Side-chain replacements in a nanobody designed against dynein light chain roadblock

The surface covered by the binder on eumetazoan dynein light chain roadblock comprised the N-terminal helix and the adjacent face of a beta sheet, a largely hydrophobic patch with charged residues around its rim. All structures and binding outcomes described here were computed, not measured.

Target sequence: AEIEETLKRLQSQKGVIGLIVINSEGIPVRTTMDNATTVQYASLLHSLVANARNCVRDTDPQNDLTFLRVRSKKHEIMIAPDKDYMLIVIQNPSE

Starting nanobody (VHH) sequence: EVQLVESGGGLVQPGGSLRLSCAASGFTSRIIINGWFRQAPGQEREFVALIIPKLGIPDYEDSAKGRFTISRDNAKNTVYLQMNSLKPEDTGVYFCAALVFSPERDEVIDYWGQGTQVTVSS

Predicted starting complex, target first:
């Protein structure tokens, strides 16, 4: 079985709700979540990360964004941007 | 292209320990998830553990919690599975897996090793 199918089985029981990989253009290329949720997260978070990256670079042009964590009432969203892709992990806020 | 080679399997008595290694070569900087799976004879392959290197988040199947630890040495591009308090039901072929982003294909590709045998018996 593929790794992503295992993540789907575990996501609600182990704190990880979902995982999405998007390319540099913001298009999802792998997901454990349904299509509507995936498209919504990919679009909104791609824009958010672009702004966060600009903030980091405007503050210090020799720096780059490596990690962004957004905690809300229902979720914690962890985002690890890379040059060619962006990893998005949604989990329950355990702390 | 990523290649995964497992090692560290063997025969051990119940209660013993083994450390499995999975050495990755190729475009290893694009590994999104590393995982370990196992397959007993006549059974489907089952999840054991995973780690998300960029986030440092491990996860385990229920029977492995507290006994197994997944870790990664980024400098060596090697993921480990430390297995303690081994039981006969842990017997099987252990496979290393990786989810890798391919910028050339603009997609995520699953890679698997060939497996290493773990046998727990007295």
């Amino acid at each position: 079985a593929e790794i992503e199918e295992t993540l789907k089985r575990l996501q609600s029981q182990k704190g990880v709700i979902g995982l999405i990989v998007i390319n540099s253009e913001g298009i999802p290329v792998r997901t454990t979540m349904d299509n509507a949720t995936t498209v919504q997260y990919a679009s909104l978070l791609h824009s958010l990360v672009a702004n966060a990256r600009n903030c980091v670079r405007d503050t210090d042009p020799q720096n780059d964004l490596t990690f962004l964590r957004v905690r809300s009432k229902k979720h914690e969203i962890m985002i690890a941007p890379d040059k060619d892709y962006m990893l998005i992990v949604i989990q329950n806020p355990s702390e | 292209e990523v290649q995964l080679v497992e090692s560290g399997g063997g025969l051990v008595q119940p209660g013993g320990s083994l450390r499995l290694s999975c050495a990755a070569s190729g475009f290893t900087s694009r590994i999104i998830i590393n995982g370990w799976f196992r397959q007993a004879p006549g059974q489907e392959r089952e999840f054991v553990a995973l780690i998300i290197p960029k986030l440092g988040i491990p996860d385990y199947e229920d029977s492995a919690k507290g006994r197994f630890t997944i870790s990664r040495d980024n400098a060596k591009n090697t993921v480990y599975l430390q297995m303690n308090s081994l039981k006969p039901e842990d017997t099987g072929v252990y496979f290393c897996a990786a989810l890798v982003f391919s910028p050339e294909r603009d997609e995520v590709i699953d890679y698997w090793g060939q497996g290493t045998q773990v046998t727990v018996s007295s």

Residues were numbered sequentially along each chain, without an antibody scheme. In the starting model, binder I32 in CDR1 and L55 in CDR2 lay on the sheet, while framework residues F37 and F47 and CDR3 residues A97 and L99 met the helix. Binder R30, K54 and D110 formed salt bridges with target D84, D82 and R30, respectively. Each mutant was made from and compared with the current lead, the best design up to that point.

The first mutant modeled was D59->W + F101->Y, and it appeared to enhance binding. In CDR2, D59 had rested against target K14, whereas the tryptophan reached the hydrophobic target residues L10 and V16. In CDR3, Y101 kept the phenylalanine's contacts with target N23, V29, D84 and Y85. The contacts pointed to position 59, although this mutant alone could not separate the replacements. Both were carried forward in the current lead.

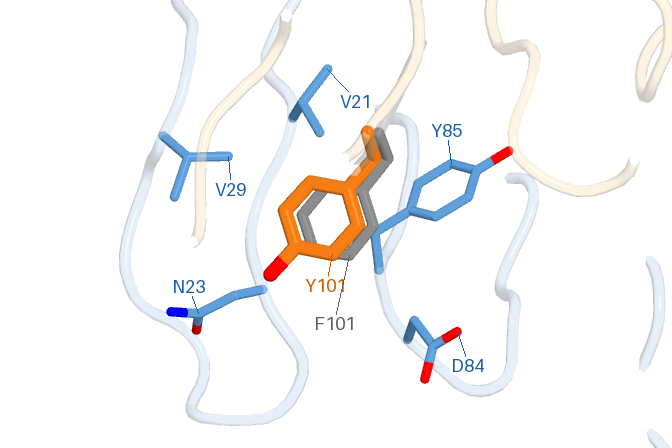
Binder F101->Y is shown with the old side chain in gray, the new one in orange and target V21, N23, V29, D84 and Y85 in blue. Throughout, dashed lines are the polar contacts of just the one model drawn; a bond that most other predictions lack is treated as absent in the text.

Were the binder to take on Y101->L, the predicted result would be a loss of binding. Leucine retained target Y85 but no longer reached N23, V29 or D84, and nearby binder P103 also parted from target D84. A broad aromatic ring probably spanned this edge of the site better than a smaller, branched side chain.

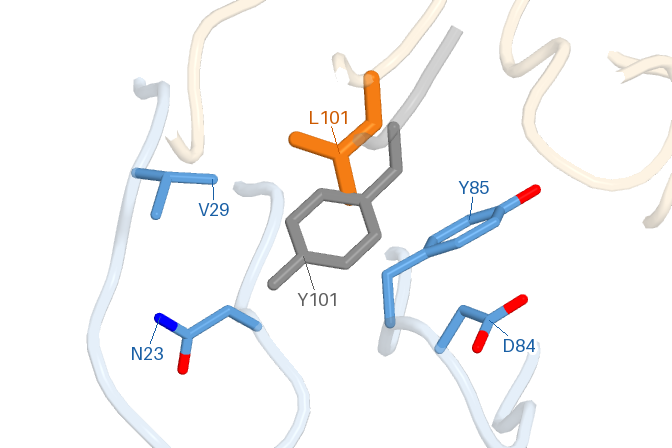
Binder Y101->L is shown with target N23, V29, D84 and Y85.

Introduced into CDR1, R30->Y was a neutral change for predicted binding. The arginine's salt bridge to target D84 gave way to a hydrogen bond, and the ring lay against target D84 and Y85. These interactions may have compensated for the lost charge pair. The current lead kept its arginine.

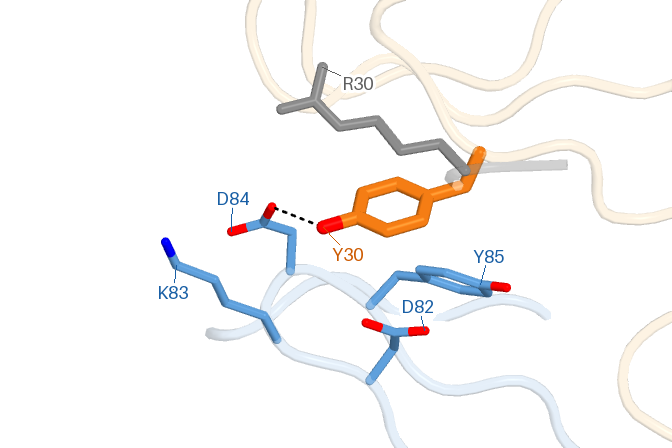
Binder R30->Y is shown beside target D82, K83, D84 and Y85.

The Y101->F form of the binder was predicted to grip the target about as tightly as the current lead. Either ring contacted target N23, V29, D84 and Y85, so the hydroxyl seemed dispensable. This reversion also implied that the first mutant owed its gain mainly to D59->W. Y101 stayed in place.

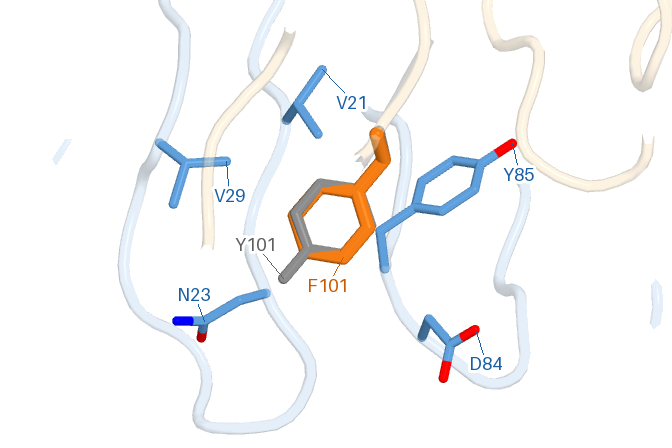
Binder Y101->F is shown among target V21, N23, V29, D84 and Y85.

When R30->Y + I57->F was modeled, binding appeared essentially unaffected. Y30 again formed a hydrogen bond to target D84. In CDR2, I57 had leaned on target M78, whereas the phenylalanine found no stable partner, suggesting that the M78 contact at this position mattered little. Neither replacement was kept.

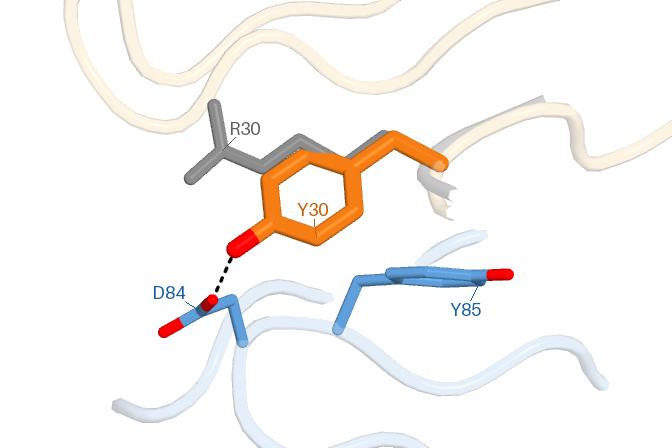
Binder R30->Y is shown with target D84 and Y85.

If the binder took on E107->L, little change in binding would be expected. This CDR3 position only grazed target V29 as either glutamate or leucine, so the added hydrophobic surface apparently found little to cover. The current lead was unchanged.

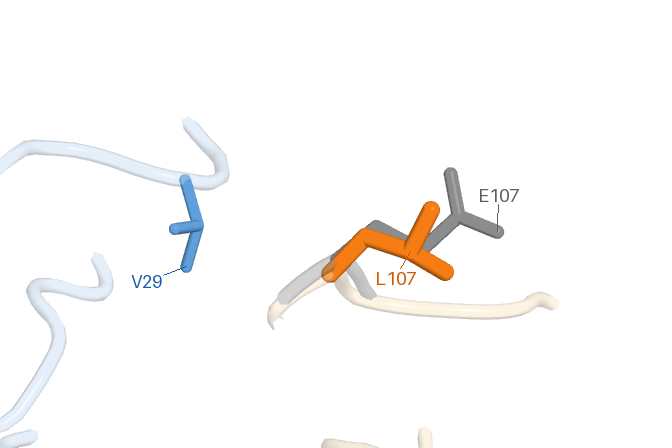
Binder E107->L is shown near target V29.

In CDR2, W59->S was predicted to be roughly neutral for binding and was not adopted. Serine gave up the tryptophan's packing against target L10 and V16 and merely brushed L10 and K14. The contacts did not explain this tolerance. The earlier gain may have depended more on removing aspartate than on adding a large ring.

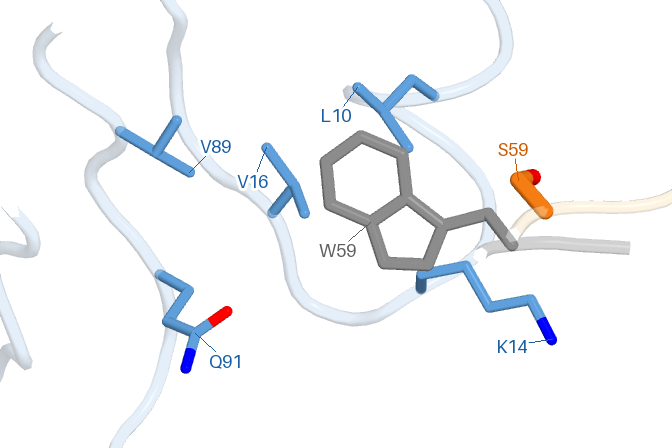
Binder W59->S is shown with target L10, K14, V16, V89 and Q91.

The L99->V + V108->W mutant was computed to hold the target less tightly. Position 99 stayed in contact with target I3. V108 had touched target V21 and R30, with a backbone hydrogen bond to the latter, whereas W108 met target L7, L19 and R30 without that bond. Binder I32 also lost target V21. The bulky ring may have disturbed its neighbors, but the effects of the two CDR3 replacements were not separated.

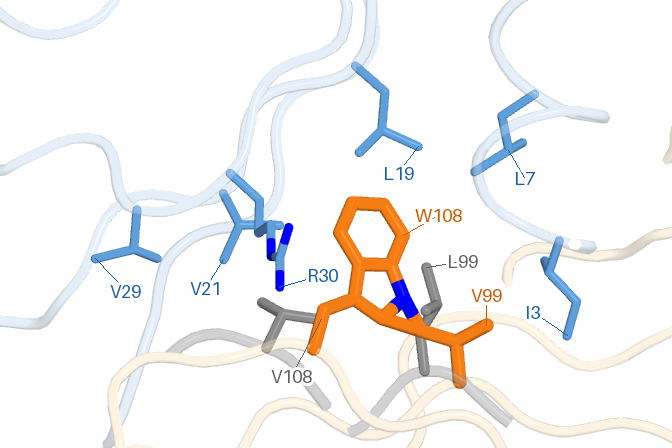
Binder L99->V + V108->W is shown with target I3, L7, L19, V21, V29 and R30.

The replacement modeled next was I33->Y, and it appeared to impair binding severely. In CDR1, I33 had lain against target L7, and the tyrosine touched both L7 and I3. Elsewhere, binder E61 lost a salt bridge to target R9 and binder Y101 lost contact with target N23. These changes did not readily account for so large a decline, although the ring may have been too bulky to sit well against the helix.

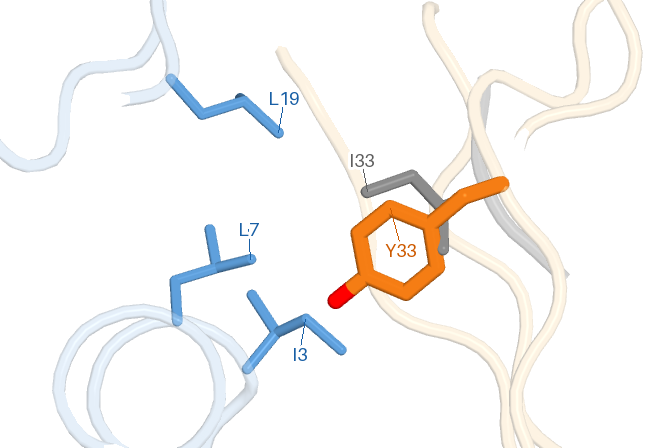
Binder I33->Y is shown beside target I3, L7 and L19.

Were the binder to acquire I52->H + D110->R, a large loss of binding would be expected. I52 in CDR2 had contacted target L87, while D110 in CDR3 had bonded to the backbone of target A1, touched I3 and paired with target R30. The mutant could not be placed reliably on the target, leaving its contacts unknown. Repulsion between R110 and target R30 and a polar histidine on a hydrophobic surface were both plausible causes.

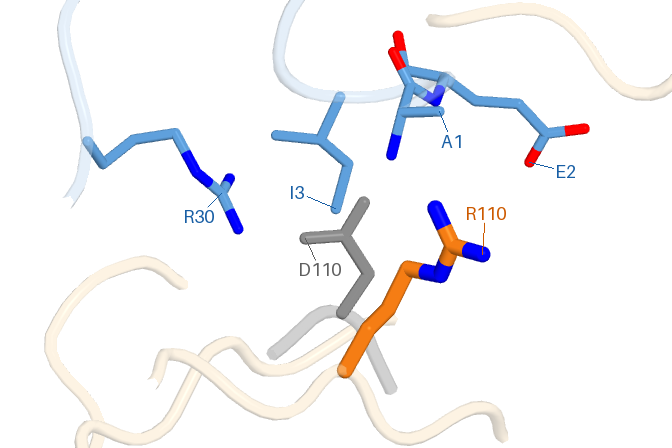
Binder D110->R is shown with target A1, E2, I3 and R30.

Introduced into CDR3, E107->D was a predicted improvement for binding. Where glutamate had only skimmed target V29, aspartate formed a salt bridge with target R30, and binder D110 gained a hydrogen bond to the backbone of target E2. The shorter side chain presumably positioned the same charge more usefully, outweighing losses that included the bridge from binder E61 to target R9. This mutant became the current lead.

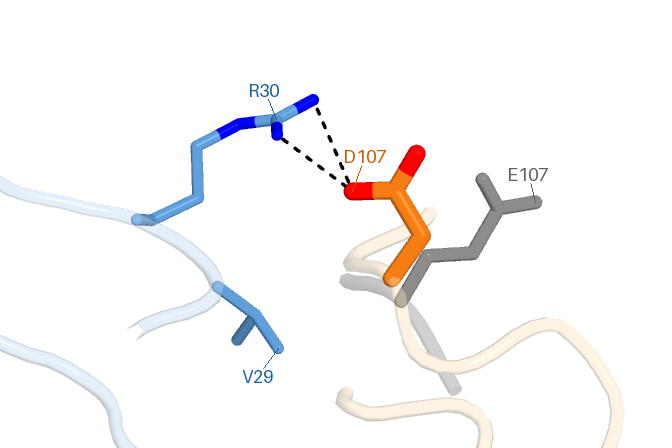
Binder E107->D is shown beside target V29 and R30.

The K54->Y + D107->K form was predicted to grip the target less tightly. K54 in CDR2 had touched target A80 and paired with D82, whereas tyrosine made only glancing contact with target Y85. K107 lost the bridge to target R30 and scarcely reached V29. Each replacement removed a charge complementary to the target, so either or both could have been responsible.

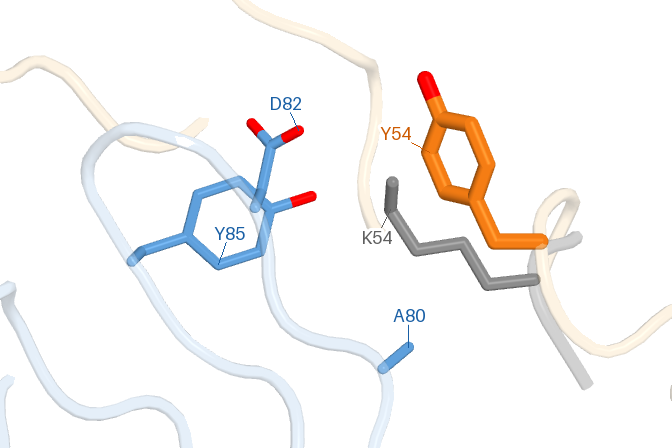
Binder K54->Y is shown with target A80, D82 and Y85.

Modeled together, D107->G + V108->G appeared to weaken binding. The salt bridge from D107 and the packing from V108, both involving target R30, disappeared, although G108 made a backbone hydrogen bond to that arginine. Backbone contact seemed an inadequate substitute for the side chains, and adjacent glycines may also have loosened CDR3.

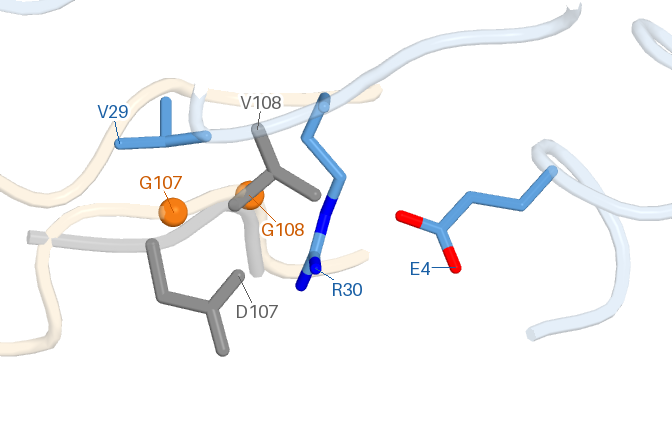
Binder D107->G + V108->G is shown with target E4, V29 and R30.

If the binder carried P58->T + W59->D, the expected result would be no appreciable change in binding. In the current lead, W59 lay against target L7, L10, Q11, K14 and V16 and bonded to the L10 backbone. D59 instead touched target Q13 and formed a salt bridge with R9. T58 made a backbone hydrogen bond to target Q13, where proline had only brushed K14. The new polar contacts may have balanced the lost packing. Neither replacement was retained.

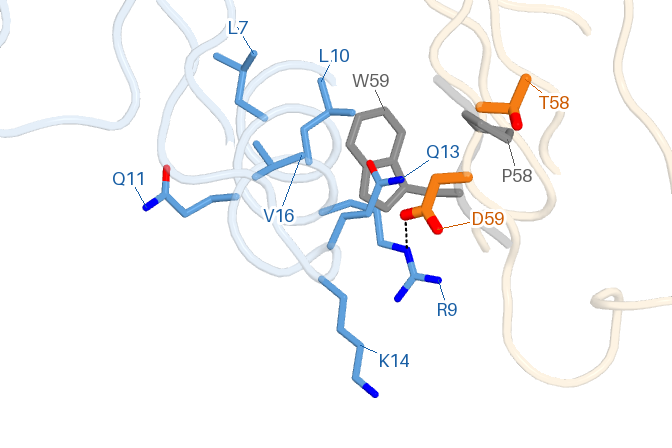
Binder P58->T + W59->D is shown with target L7, R9, L10, Q11, Q13, K14 and V16.

Placed in CDR1, I32->T was a setback for predicted binding. Isoleucine had covered target V21, Y85 and L87, and threonine kept only Y85. The smaller, more polar side chain probably left this hydrophobic part of the sheet poorly covered.

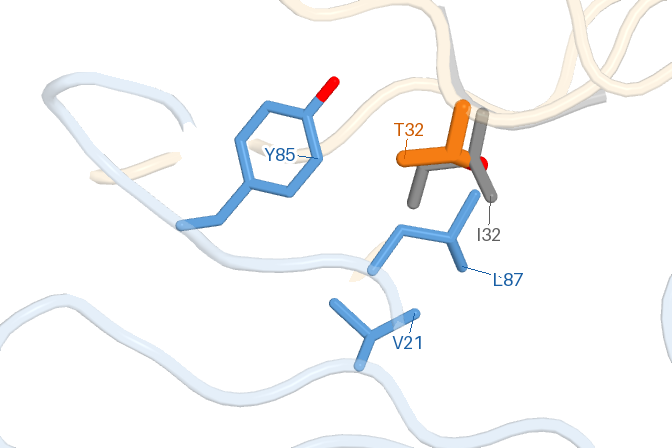
Binder I32->T is shown beside target V21, Y85 and L87.

The D110->M mutant held the target less tightly in the prediction. Aspartate had accepted hydrogen bonds from the backbone of target A1 and E2, whereas methionine lay against target E2, I3 and T6 without them. Binder F37 also lost target I3, and binder R45 lost its salt bridge to target E2. A carboxylate seemed better suited than a nonpolar chain to the exposed backbone at the start of the helix.

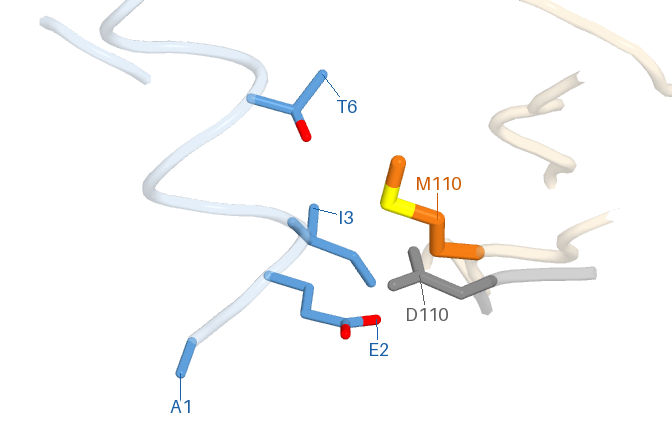
Binder D110->M is shown with target A1, E2, I3 and T6.

W59->D was also modeled alone, and it appeared to impair binding. The tryptophan's broad contact with the helix was reduced to marginal contact with target R9 and Q13, with no salt bridge, and binder F37 and F47 lost their packing against target I3, T6 and L10. The comparison with P58->T + W59->D suggested that threonine had compensated for the aspartate. Because serine had been tolerated in an earlier lead, the penalty may have reflected a poorly placed charge more than the missing ring.

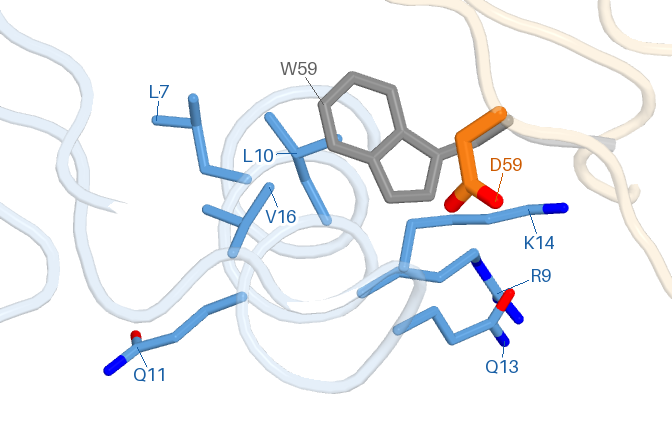
Binder W59->D is shown with target L7, R9, L10, Q11, Q13, K14 and V16.

Were the binder to take on P58->D, the predicted result would be an improvement in binding. Proline had hardly engaged target K14, whereas aspartate formed both a salt bridge and a backbone hydrogen bond with it. Binder I57 also gained contact with target K14, and binder L55 with target L87. The complementary charge probably helped, as may the release of the backbone from the proline ring. The replacement was carried forward.

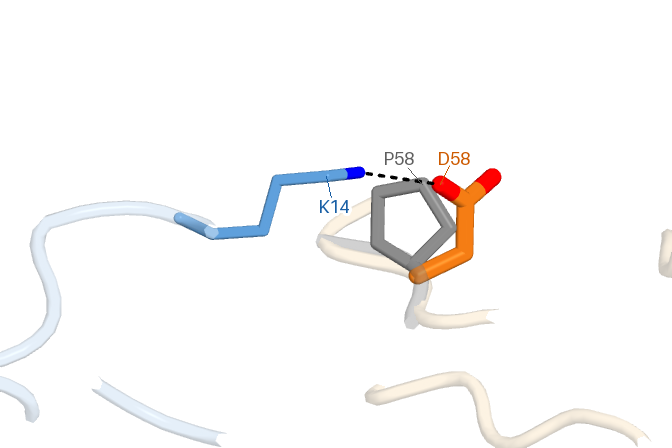
Binder P58->D is shown beside target K14.

That mutant was the best design overall. It differed from the starting nanobody by P58->D + W at position 59 (D59->W) + F101->Y + E107->D and was predicted to bind far better, with a confidently modeled interface.

Final sequence: EVQLVESGGGLVQPGGSLRLSCAASGFTSRIIINGWFRQAPGQEREFVALIIPKLGIDWYEDSAKGRFTISRDNAKNTVYLQMNSLKPEDTGVYFCAALVYSPERDDVIDYWGQGTQVTVSS

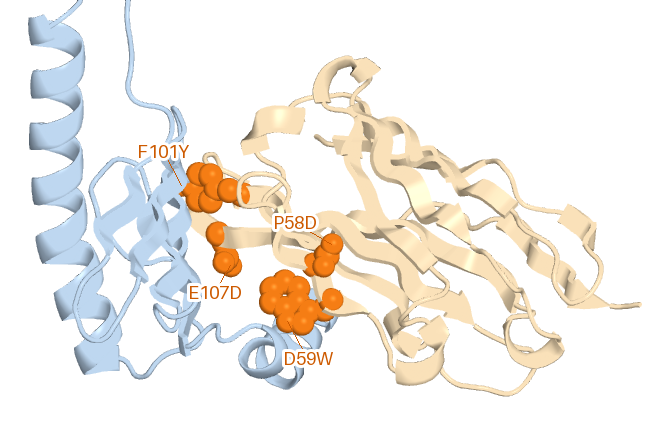
The whole final complex is shown with the target in pale blue, the binder in pale orange and the side chains that differ from the start as orange spheres.

Taken together, the predictions favored a closely fitted hydrophobic center. On the binder, this meant isoleucine at position 32 over target V21, Y85 and L87, isoleucine rather than tyrosine at 33, and either phenylalanine or tyrosine at 101. Tryptophan at 59 covered the helix around target L10, although serine was tolerated. Binder F37, F47 and L55 also supplied hydrophobic contacts but were never varied.

Around that center, the predictions favored binder aspartates with specific partners: position 58 with target K14, 107 with target R30, and 110 with the backbone of target A1 and E2. Binder position 30 accepted arginine or tyrosine opposite target D84. The case for keeping binder I52, K54, L99 and V108 was less direct, since each was changed only alongside another residue. The predictions argued against threonine at 32, a bulky ring at 33, an unpaired aspartate at 59, loss of the ring at 101 and removal of the carboxylate at 110.